Mutating a minibinder against an FCD domain-containing protein

The target is an FCD domain-containing protein from Streptomyces.

Target sequence: VVEVSAREVAEIDSVRLRVEPYAAELSAEALRGPERPRLLQTVEDLRRAMEKDDIPAGIDAHLRFHRLFYDLSGHGILQGLWNGWETKLRLHLSVDHRTCSDDPHQLVVEHESLAAVALEGDADAFRQELAAHFPMGLRAQTEDAGEPTHRHV

Starting binder sequence: HYSSPEEASIRRKIRKLARLLRRAVRFLASPGGPSSPEEREFFRRYIVRLVELLAREFEKLRRAQQ

The two are predicted to dock like this:
Amino acid sequence: VVEVSAREVAEIDSVRLRVEPYAAELSAEALRGPERPRLLQTVEDLRRAMEKDDIPAGIDAHLRFHRLFYDLSGHGILQGLWNGWETKLRLHLSVDHRTCSDDPHQLVVEHESLAAVALEGDADAFRQELAAHFPMGLRAQTEDAGEPTHRHV
Amino acid sequence: HYSSPEEASIRRKIRKLARLLRRAVRFLASPGGPSSPEEREFFRRYIVRLVELLAREFEKLRRAQQ
């Protein structure tokens, strides 16, 4: 059985925290033009999936949301990084989804927040929101004294 | 009454949601903000959801304070 550990996901997310905001920055021109509806559609797809409790569709919309920044970046190395992670992230979400999706309303707003700051064109705000988006380990790195929320193992 | 760790966590979330709400409202109202009907509708729905989450967090705070 192929498994992905919580540690491996945290390591992937730590790299994503550095490169995903850069991918979002590089994708900004495309997002000011005809590609914008694609980003907004992934958030709407996520909302619909959560409303219907359609777990596979929700995982797919979640991954398509983040992938889009890499695809629109025009940066082949970044695209390669995402392609190397996607299967592992999908596997992790499939296993841990039930515990991490206790509040579907909150999950949708988290992606709306990322989309909003990406559309506003503020890479620093994007990084800040992305750090809060990741599992508790990385969130704890950005919140010094706060109470951690455990959503998975 | 002393602020509990639970109350502190709820207050941090309220502050974050309020910041996001102010930011979204400013962008929606700005001359350089969303121009397409679809983007404007996205932001309107997002703002409504932020308000709904804030209301939920305020209720959690009220319960935590007794």

All structures and binding outcomes here are computer predictions, not laboratory measurements.

1. Is changing the binder's lysine 13 to histidine and phenylalanine 42 to isoleucine predicted to be neutral for binding? No, it is highly detrimental, and the starting design stays. Originally, Lys13 hydrogen-bonds to the target's Gln106, and Phe42 rests against the target's Leu40, Val43 and Glu112. The mutant has no reliable bound position. Isoleucine may be too short to replace the ring, but either mutation could be responsible.

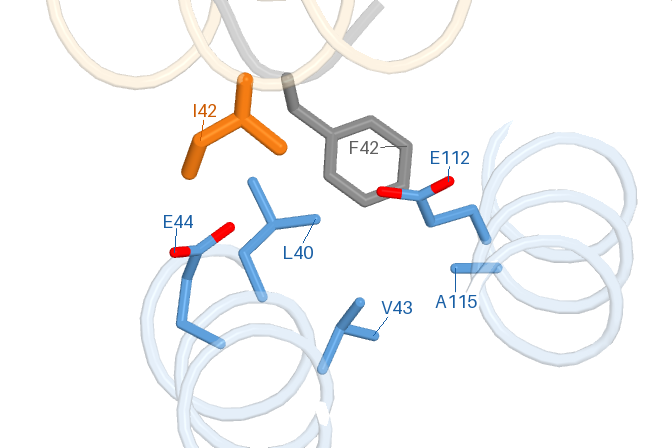
Phenylalanine 42 to isoleucine near the target's Leu40, Val43 and Glu112, with the old side chain gray, the new one orange and target residues blue. In every panel, a dashed line is a polar contact in that particular model; the discussion ignores those that don't recur across predictions.

2. Where does a mutant with arginine 49 to tyrosine and leucine 53 to methionine land in the predictions? Far below the starting design. Both positions lie on the binder's second helix, facing the target's His105 and Val109, and Arg49 also forms a salt bridge with the target's Glu112. Tyrosine gives up that charge and adds a rigid ring, which may fit poorly, though the mutant's placement is too uncertain to tell.

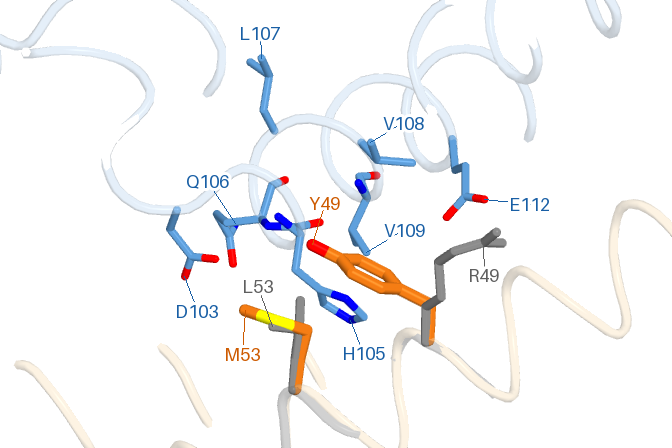
Arginine 49 to tyrosine and leucine 53 to methionine, overlaid on the earlier pose near the target's His105, Val109 and Glu112.

3. With lysine 13 to leucine, phenylalanine 43 to threonine and arginine 49 to glutamate, is the binder expected to keep, gain or lose binding? It is likely to lose a great deal, and no dependable pose emerges. Leucine cannot make Lys13's hydrogen bond, threonine removes the ring that covers the target's Ala116 and Leu119, and glutamate would bring a negative charge toward the target's Glu112. Any of these could contribute.

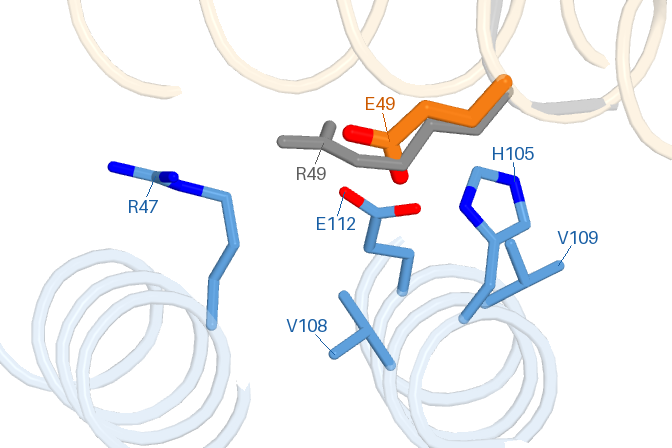
Arginine 49 to glutamate, overlaid on the earlier pose near the target's Arg47 and Glu112.

4. Are arginine 12 to glutamine, glutamate 39 to aspartate and tyrosine 46 to phenylalanine together neutral for predicted binding? No, they are detrimental, so the starting design stays. Position 12 has no lasting contact either way. The shorter Asp39 keeps the salt bridge to the target's Arg36 but no longer reaches its Leu40 and Leu119. Phe46 loses a hydrogen bond to the target's Ser113 and trades contact with Ala116 for Val109. The binder's Arg56 also lets go of the target's Asp103.

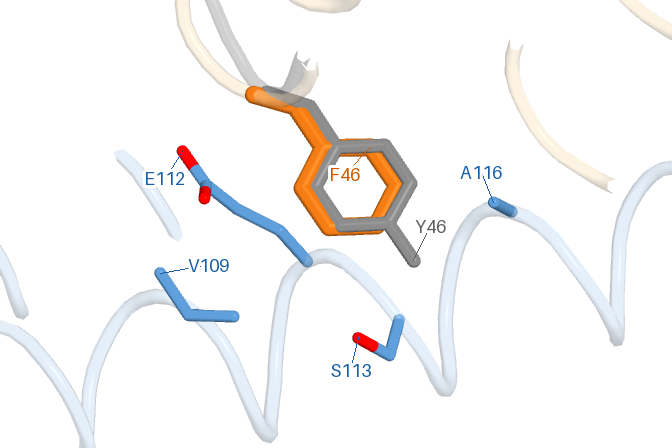
Tyrosine 46 to phenylalanine beside the target's Val109, Glu112, Ser113 and Ala116.

5. Where do the predictions place leucine 20 to isoleucine, glutamate 38 to aspartate and tyrosine 46 to phenylalanine? Above the starting design, making this mutant the best design so far. Ile20, on the first helix, keeps the target's Ser113 but leaves Glu129, while Asp38 loses a faint contact with the target's Leu40. Phe46 sits as in mutant 4, so its presence alone does not decide the outcome. The whole binder shifts: its Lys16 gains a salt bridge to the target's Glu110 and a hydrogen bond to the Ala132 backbone, while its Arg23 loses salt bridges to Glu120 and Asp122. These trades do not clearly explain the gain.

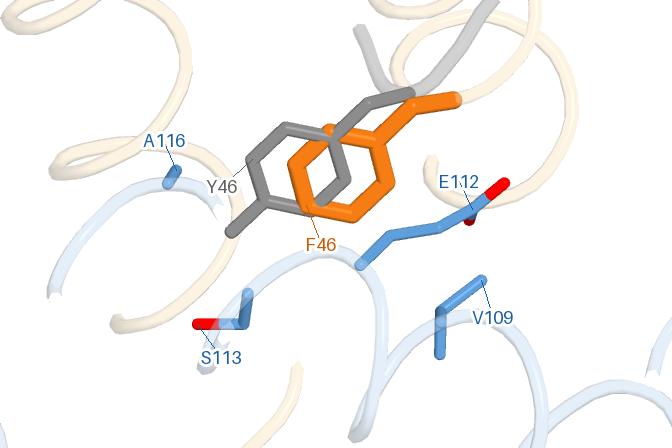
Tyrosine 46 to phenylalanine with the target's Val109, Glu112, Ser113 and Ala116.

6. Should glutamate 39 to valine and glutamate 52 to tyrosine keep, gain or lose modelled binding? A gain is likely, and both mutations are carried forward. Val39 still touches the target's Arg36, and the binder's Asp38 takes over the salt bridge there, along with contact to Leu40. Tyr52 lies against the target's His105, where glutamate made no lasting contact. That added surface may help, as may shedding negative charge near a largely acidic face, even though the binder's Lys16 loses its recent contacts.

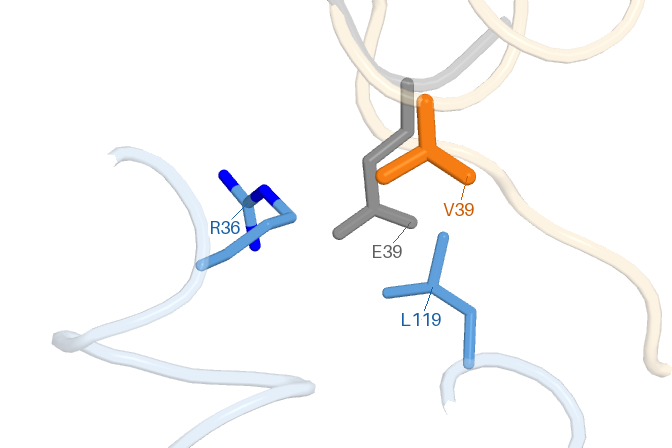
Glutamate 39 to valine near the target's Arg36 and Leu119, with the old binder overlaid on the new pose.

7. Is the combination of lysine 16 to histidine, serine 36 to glutamate and valine 51 to arginine predicted to be neutral? No, it is beneficial, and this becomes the best design so far. Lys16 only grazes the target's Ala132, whereas His16 nestles against the target's Glu129 and hydrogen-bonds to it. In the binder's loop, Glu36 makes fuller contact with the target's Arg36 than serine did. Position 51 stays clear of the target. The two new contacts plausibly help, though neither is tested alone.

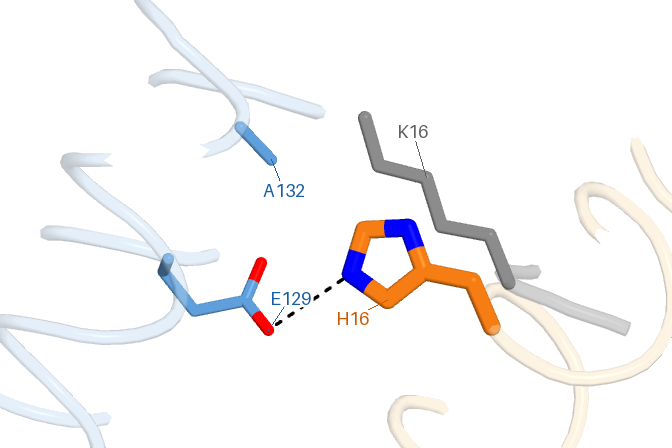
Lysine 16 to histidine near the target's Glu129 and Ala132.

8. How does a mutant with aspartate 38 to tryptophan, arginine 45 to histidine and arginine 56 to histidine compare with the best design so far? It is predicted to fall below it. Trp38 touches the target's Pro37 and Leu40 but gives up the salt bridge to Arg36. The histidines make no lasting contacts, so the arginines' bridges to the target's Glu44 and Asp103 also go. The binder's Phe42 slips off Ala115 and Ala116, suggesting that poorer packing may add to the cost of the lost charge pairs.

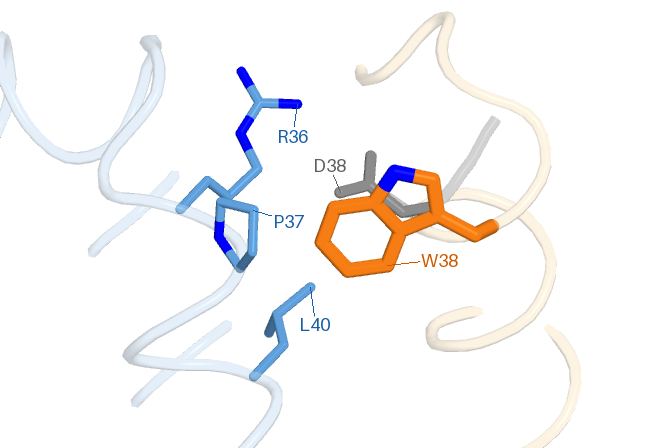
Aspartate 38 to tryptophan beside the target's Arg36, Pro37 and Leu40.

9. Is binding expected to hold, rise or fall with lysine 13 to histidine, arginine 23 to histidine and phenylalanine 42 to valine? It is likely to fall sharply, with no trustworthy pose. Lys13 only brushes the target by now, but Arg23 pairs with the target's Glu120, and Phe42 spans its Leu40, Glu112, Ala115, Ala116 and Leu119. Valine is probably too small for that patch. This echoes mutant 1, although both also carry His13.

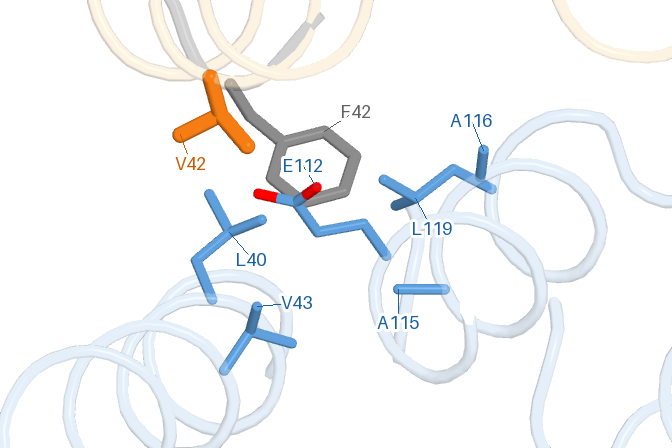
Phenylalanine 42 to valine, overlaid on the earlier pose near the target's Leu40, Ala115, Ala116 and Leu119.

10. Are arginine 19 to leucine, phenylalanine 27 to tryptophan and leucine 53 to isoleucine neutral in the prediction? Yes, roughly neutral, and they are not kept. Position 19 loses only a glancing contact with the target's Gln128. The larger Trp27 extends from the target's Glu120 to Ala116 and Leu119, and Ile53 meets the target's His105 and Val109 as leucine does. The extra packing may be offset by the binder's Glu36 and Asp38 releasing the target's Arg36.

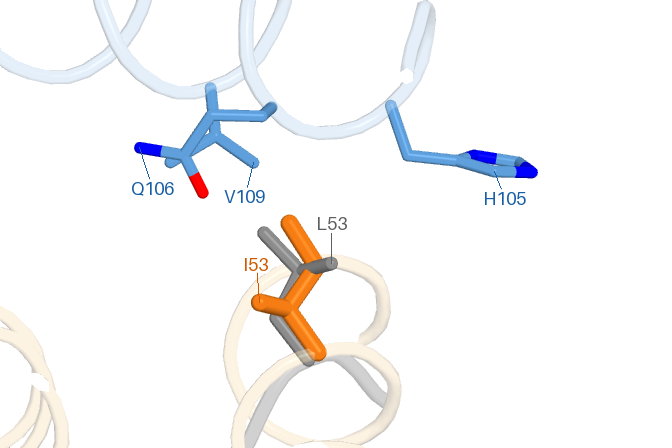
Leucine 53 to isoleucine beside the target's His105, Gln106 and Val109.

11. Where do phenylalanine 42 to glutamate, arginine 49 to alanine and arginine 56 to lysine leave predicted binding? Far below that of the best design so far, with no credible placement on the target. Lys56 keeps the charge that pairs with the target's Asp103, while Ala49 cannot bridge to Glu112. Glu42 is a natural suspect, since it would put a negative charge on a mostly hydrophobic patch beside that same target glutamate.

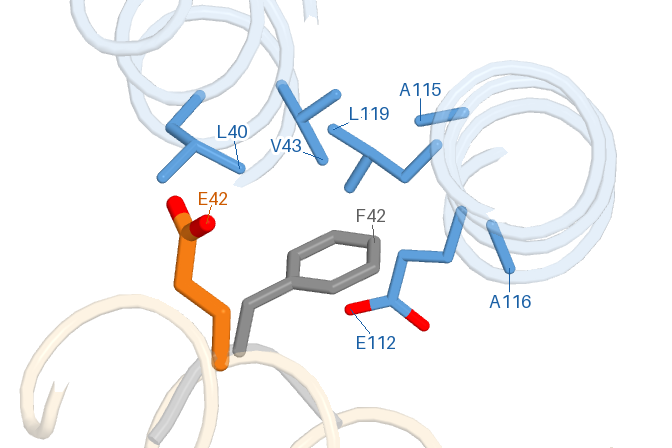
Phenylalanine 42 to glutamate, overlaid on the earlier pose near the target's Leu40, Glu112 and Leu119.

12. With arginine 49 to glycine and leucine 50 to isoleucine, is the binder expected to keep, gain or lose binding? It is likely to keep about the same, and the best design so far stays. Arg49's salt bridge to the target's Glu112, hydrogen bond to His105 and broad packing all vanish, and both new residues only skim the target's Val109. Relief from repulsion by the target's Arg47 may compensate, as may a new bridge from the binder's Arg19 to Glu129. Arg49 thus appears dispensable here, so its removal alone is a poor explanation for earlier losses.

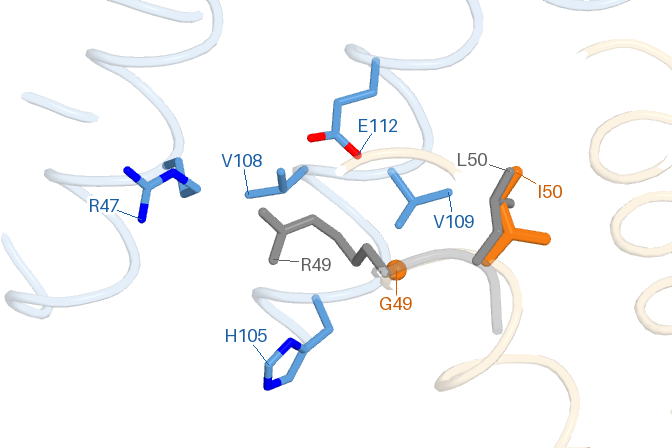
Arginine 49 to glycine and leucine 50 to isoleucine near the target's Arg47, His105, Val109 and Glu112.

13. Is changing isoleucine 20 to lysine, arginine 23 to histidine and phenylalanine 46 to isoleucine neutral for modelled binding? No, it is strongly detrimental. Lys20 forms salt bridges with the target's Glu110 and Glu129, but the binder's His16 moves from Glu129 to Glu110, and His23 loses arginine's bridge to the target's Glu120. Ile46 retains only the target's Glu112, abandoning Val109, Ser113 and Ala116. New charge pairs apparently cannot make up for these losses.

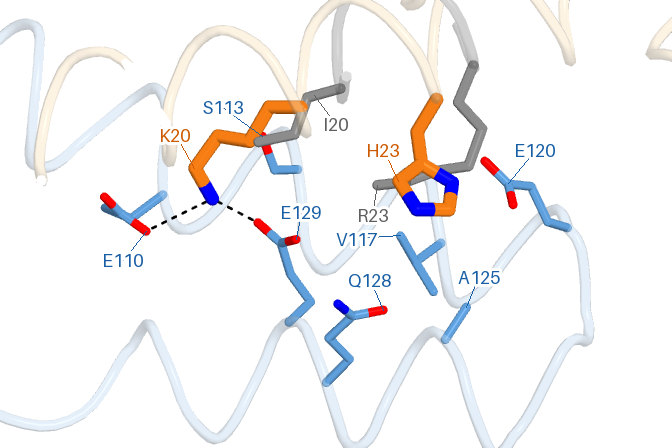
Arginine 23 to histidine and isoleucine 20 to lysine near the target's Glu110, Glu120 and Glu129.

14. Where does the mutant with arginine 19 to lysine and leucine 53 to arginine land in the predictions? Below the best design so far. Lys19 gains a hydrogen bond to the target's Gln128, and Arg53 adds a salt bridge to the target's Asp103 and a hydrogen bond to Gln106. However, the binder's Phe46 leaves Val109, and its Arg49 loosens from His105 and Val108. The long, charged Arg53 may disturb nearby packing, but the contacts do not settle the cause.

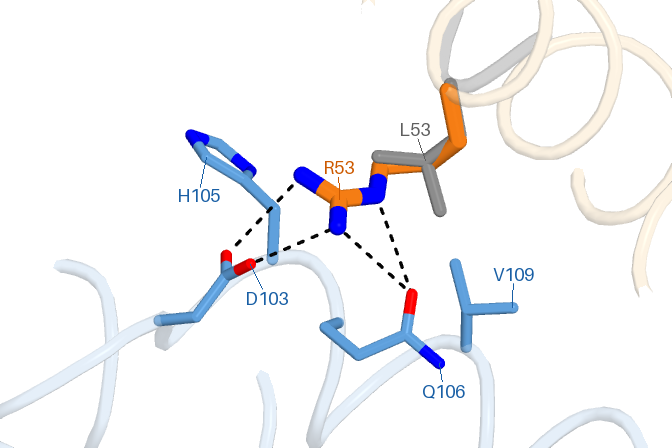
Leucine 53 to arginine beside the target's Asp103, His105, Gln106 and Val109.

15. Should glutamate 36 to aspartate, phenylalanine 46 to tryptophan and arginine 49 to glutamate keep, gain or lose predicted binding? A large loss is likely, and the bound position becomes unclear. Asp36 has less reach toward the target's Arg36, and Trp46 needs more room over the target's Ser113 and Ala116. As in mutant 3, Glu49 would face the target's Glu112, and that repulsion could be worse than having no side chain there.

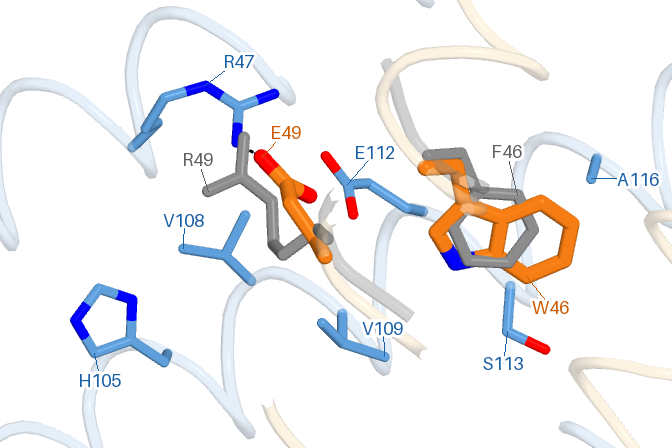
Arginine 49 to glutamate and phenylalanine 46 to tryptophan, overlaid on the earlier pose near the target's Glu112, Ser113 and Ala116.

16. Are arginine 23 to lysine, phenylalanine 43 to valine and phenylalanine 46 to tryptophan predicted to be neutral together? No, they are detrimental. Trp46 does find room, keeping phenylalanine's contacts and hydrogen-bonding to the backbone of the target's Val109. But Val43 falls short of the target's Ala116, and Lys23 switches from the target's Glu120 to Glu129, which the binder's His16 vacates. The lost ring and the rearranged first helix may outweigh the added bond.

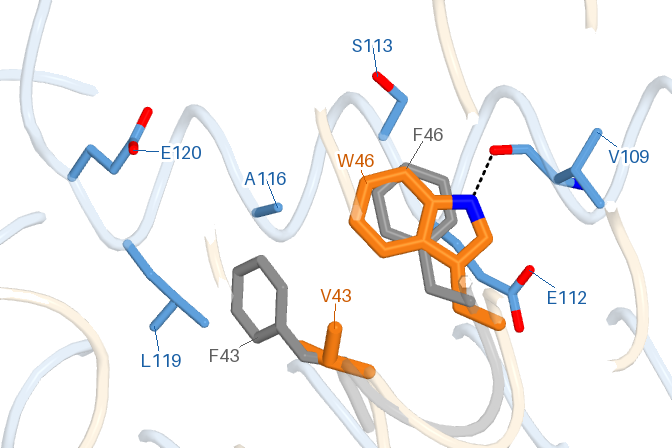
Phenylalanine 46 to tryptophan and phenylalanine 43 to valine near the target's Val109, Ser113 and Ala116.

17. How do phenylalanine 43 to valine, leucine 50 to tyrosine and tyrosine 52 to arginine compare with the best design so far? They are predicted to land far below it, without a convincing pose. The mutant removes the rings that meet the target's Ala116 and His105, and adds one where Leu50 touches the target's Val109. Tyr50 may crowd the interface, though the three effects cannot be separated.

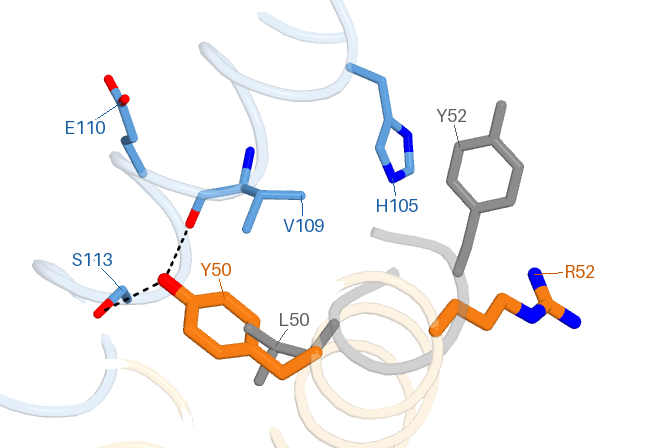
Leucine 50 to tyrosine and tyrosine 52 to arginine, overlaid on the earlier pose near the target's His105 and Val109.

18. With phenylalanine 27 to tyrosine and arginine 56 to glycine, is binding expected to hold, rise or fall? It is likely to hold at about the same level, and the mutations are not kept. Tyr27 leans on the target's Glu120 as phenylalanine does. Gly56 drops the salt bridge to the target's Asp103, and the binder's Phe46 and Leu50 leave Val109 while its Leu53 picks up Gln106. That bridge therefore seems optional, and is unlikely to explain the losses of mutants 4 and 8 by itself.

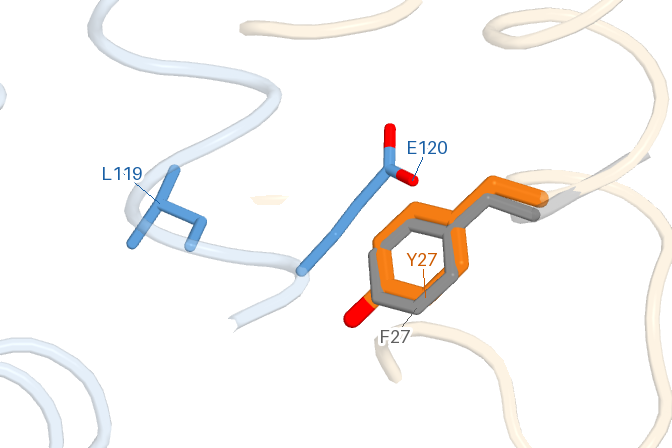
Phenylalanine 27 to tyrosine beside the target's Leu119 and Glu120.

The best design overall is mutant 7, which combines the mutations of mutants 5, 6 and 7. It is predicted to bind far better than the starting design, with a confidently modelled interface.

Final binder sequence: HYSSPEEASIRRKIRHLARILRRAVRFLASPGGPSEPDVREFFRRFIVRLRYLLAREFEKLRRAQQ

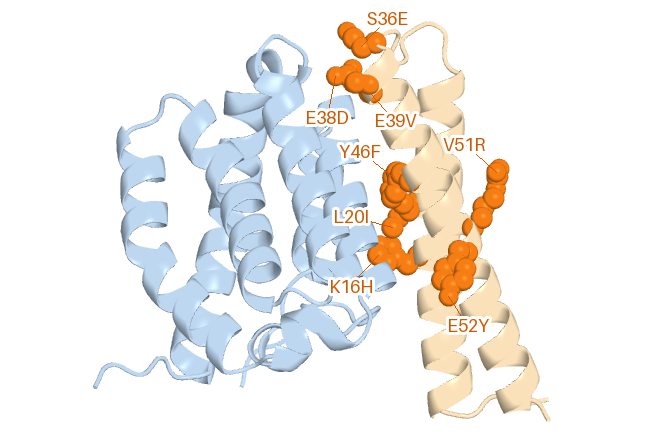
The final complex, with the target pale blue, the binder pale orange and the side chains that differ from the start shown as orange spheres.

So what does this target want? The predictions favor aromatic rings at binder positions 42, 43 and 46, covering the target's Leu40 and its helical face from Val109 to Leu119. Every mutant that removes one of these rings fares worse, though always alongside other mutations. Phenylalanine serves at all three, and tryptophan at 46 appears only in poorer designs. Further along, the favored binder has medium hydrophobic side chains at 50 and 53 against the target's Val109, and a tyrosine at 52 against His105.

Around that core, the predictions favor the binder's His16 and Ile20 near the target's Glu129, Arg23 paired with Glu120, and an aromatic at 27, where all three tried are tolerated. The binder's Glu36, Asp38 and Val39 surround the target's Arg36. Arginines 49 and 56 make salt bridges, yet each can give way to glycine with little predicted change.

The choices to avoid, as far as combined mutations can show, are small or charged replacements for the central rings, glutamate or tyrosine at 49, tyrosine at 50, arginine at 53, and histidine or lysine at 23. Extra salt bridges bring no predicted gain in the mutants where the central packing loosens.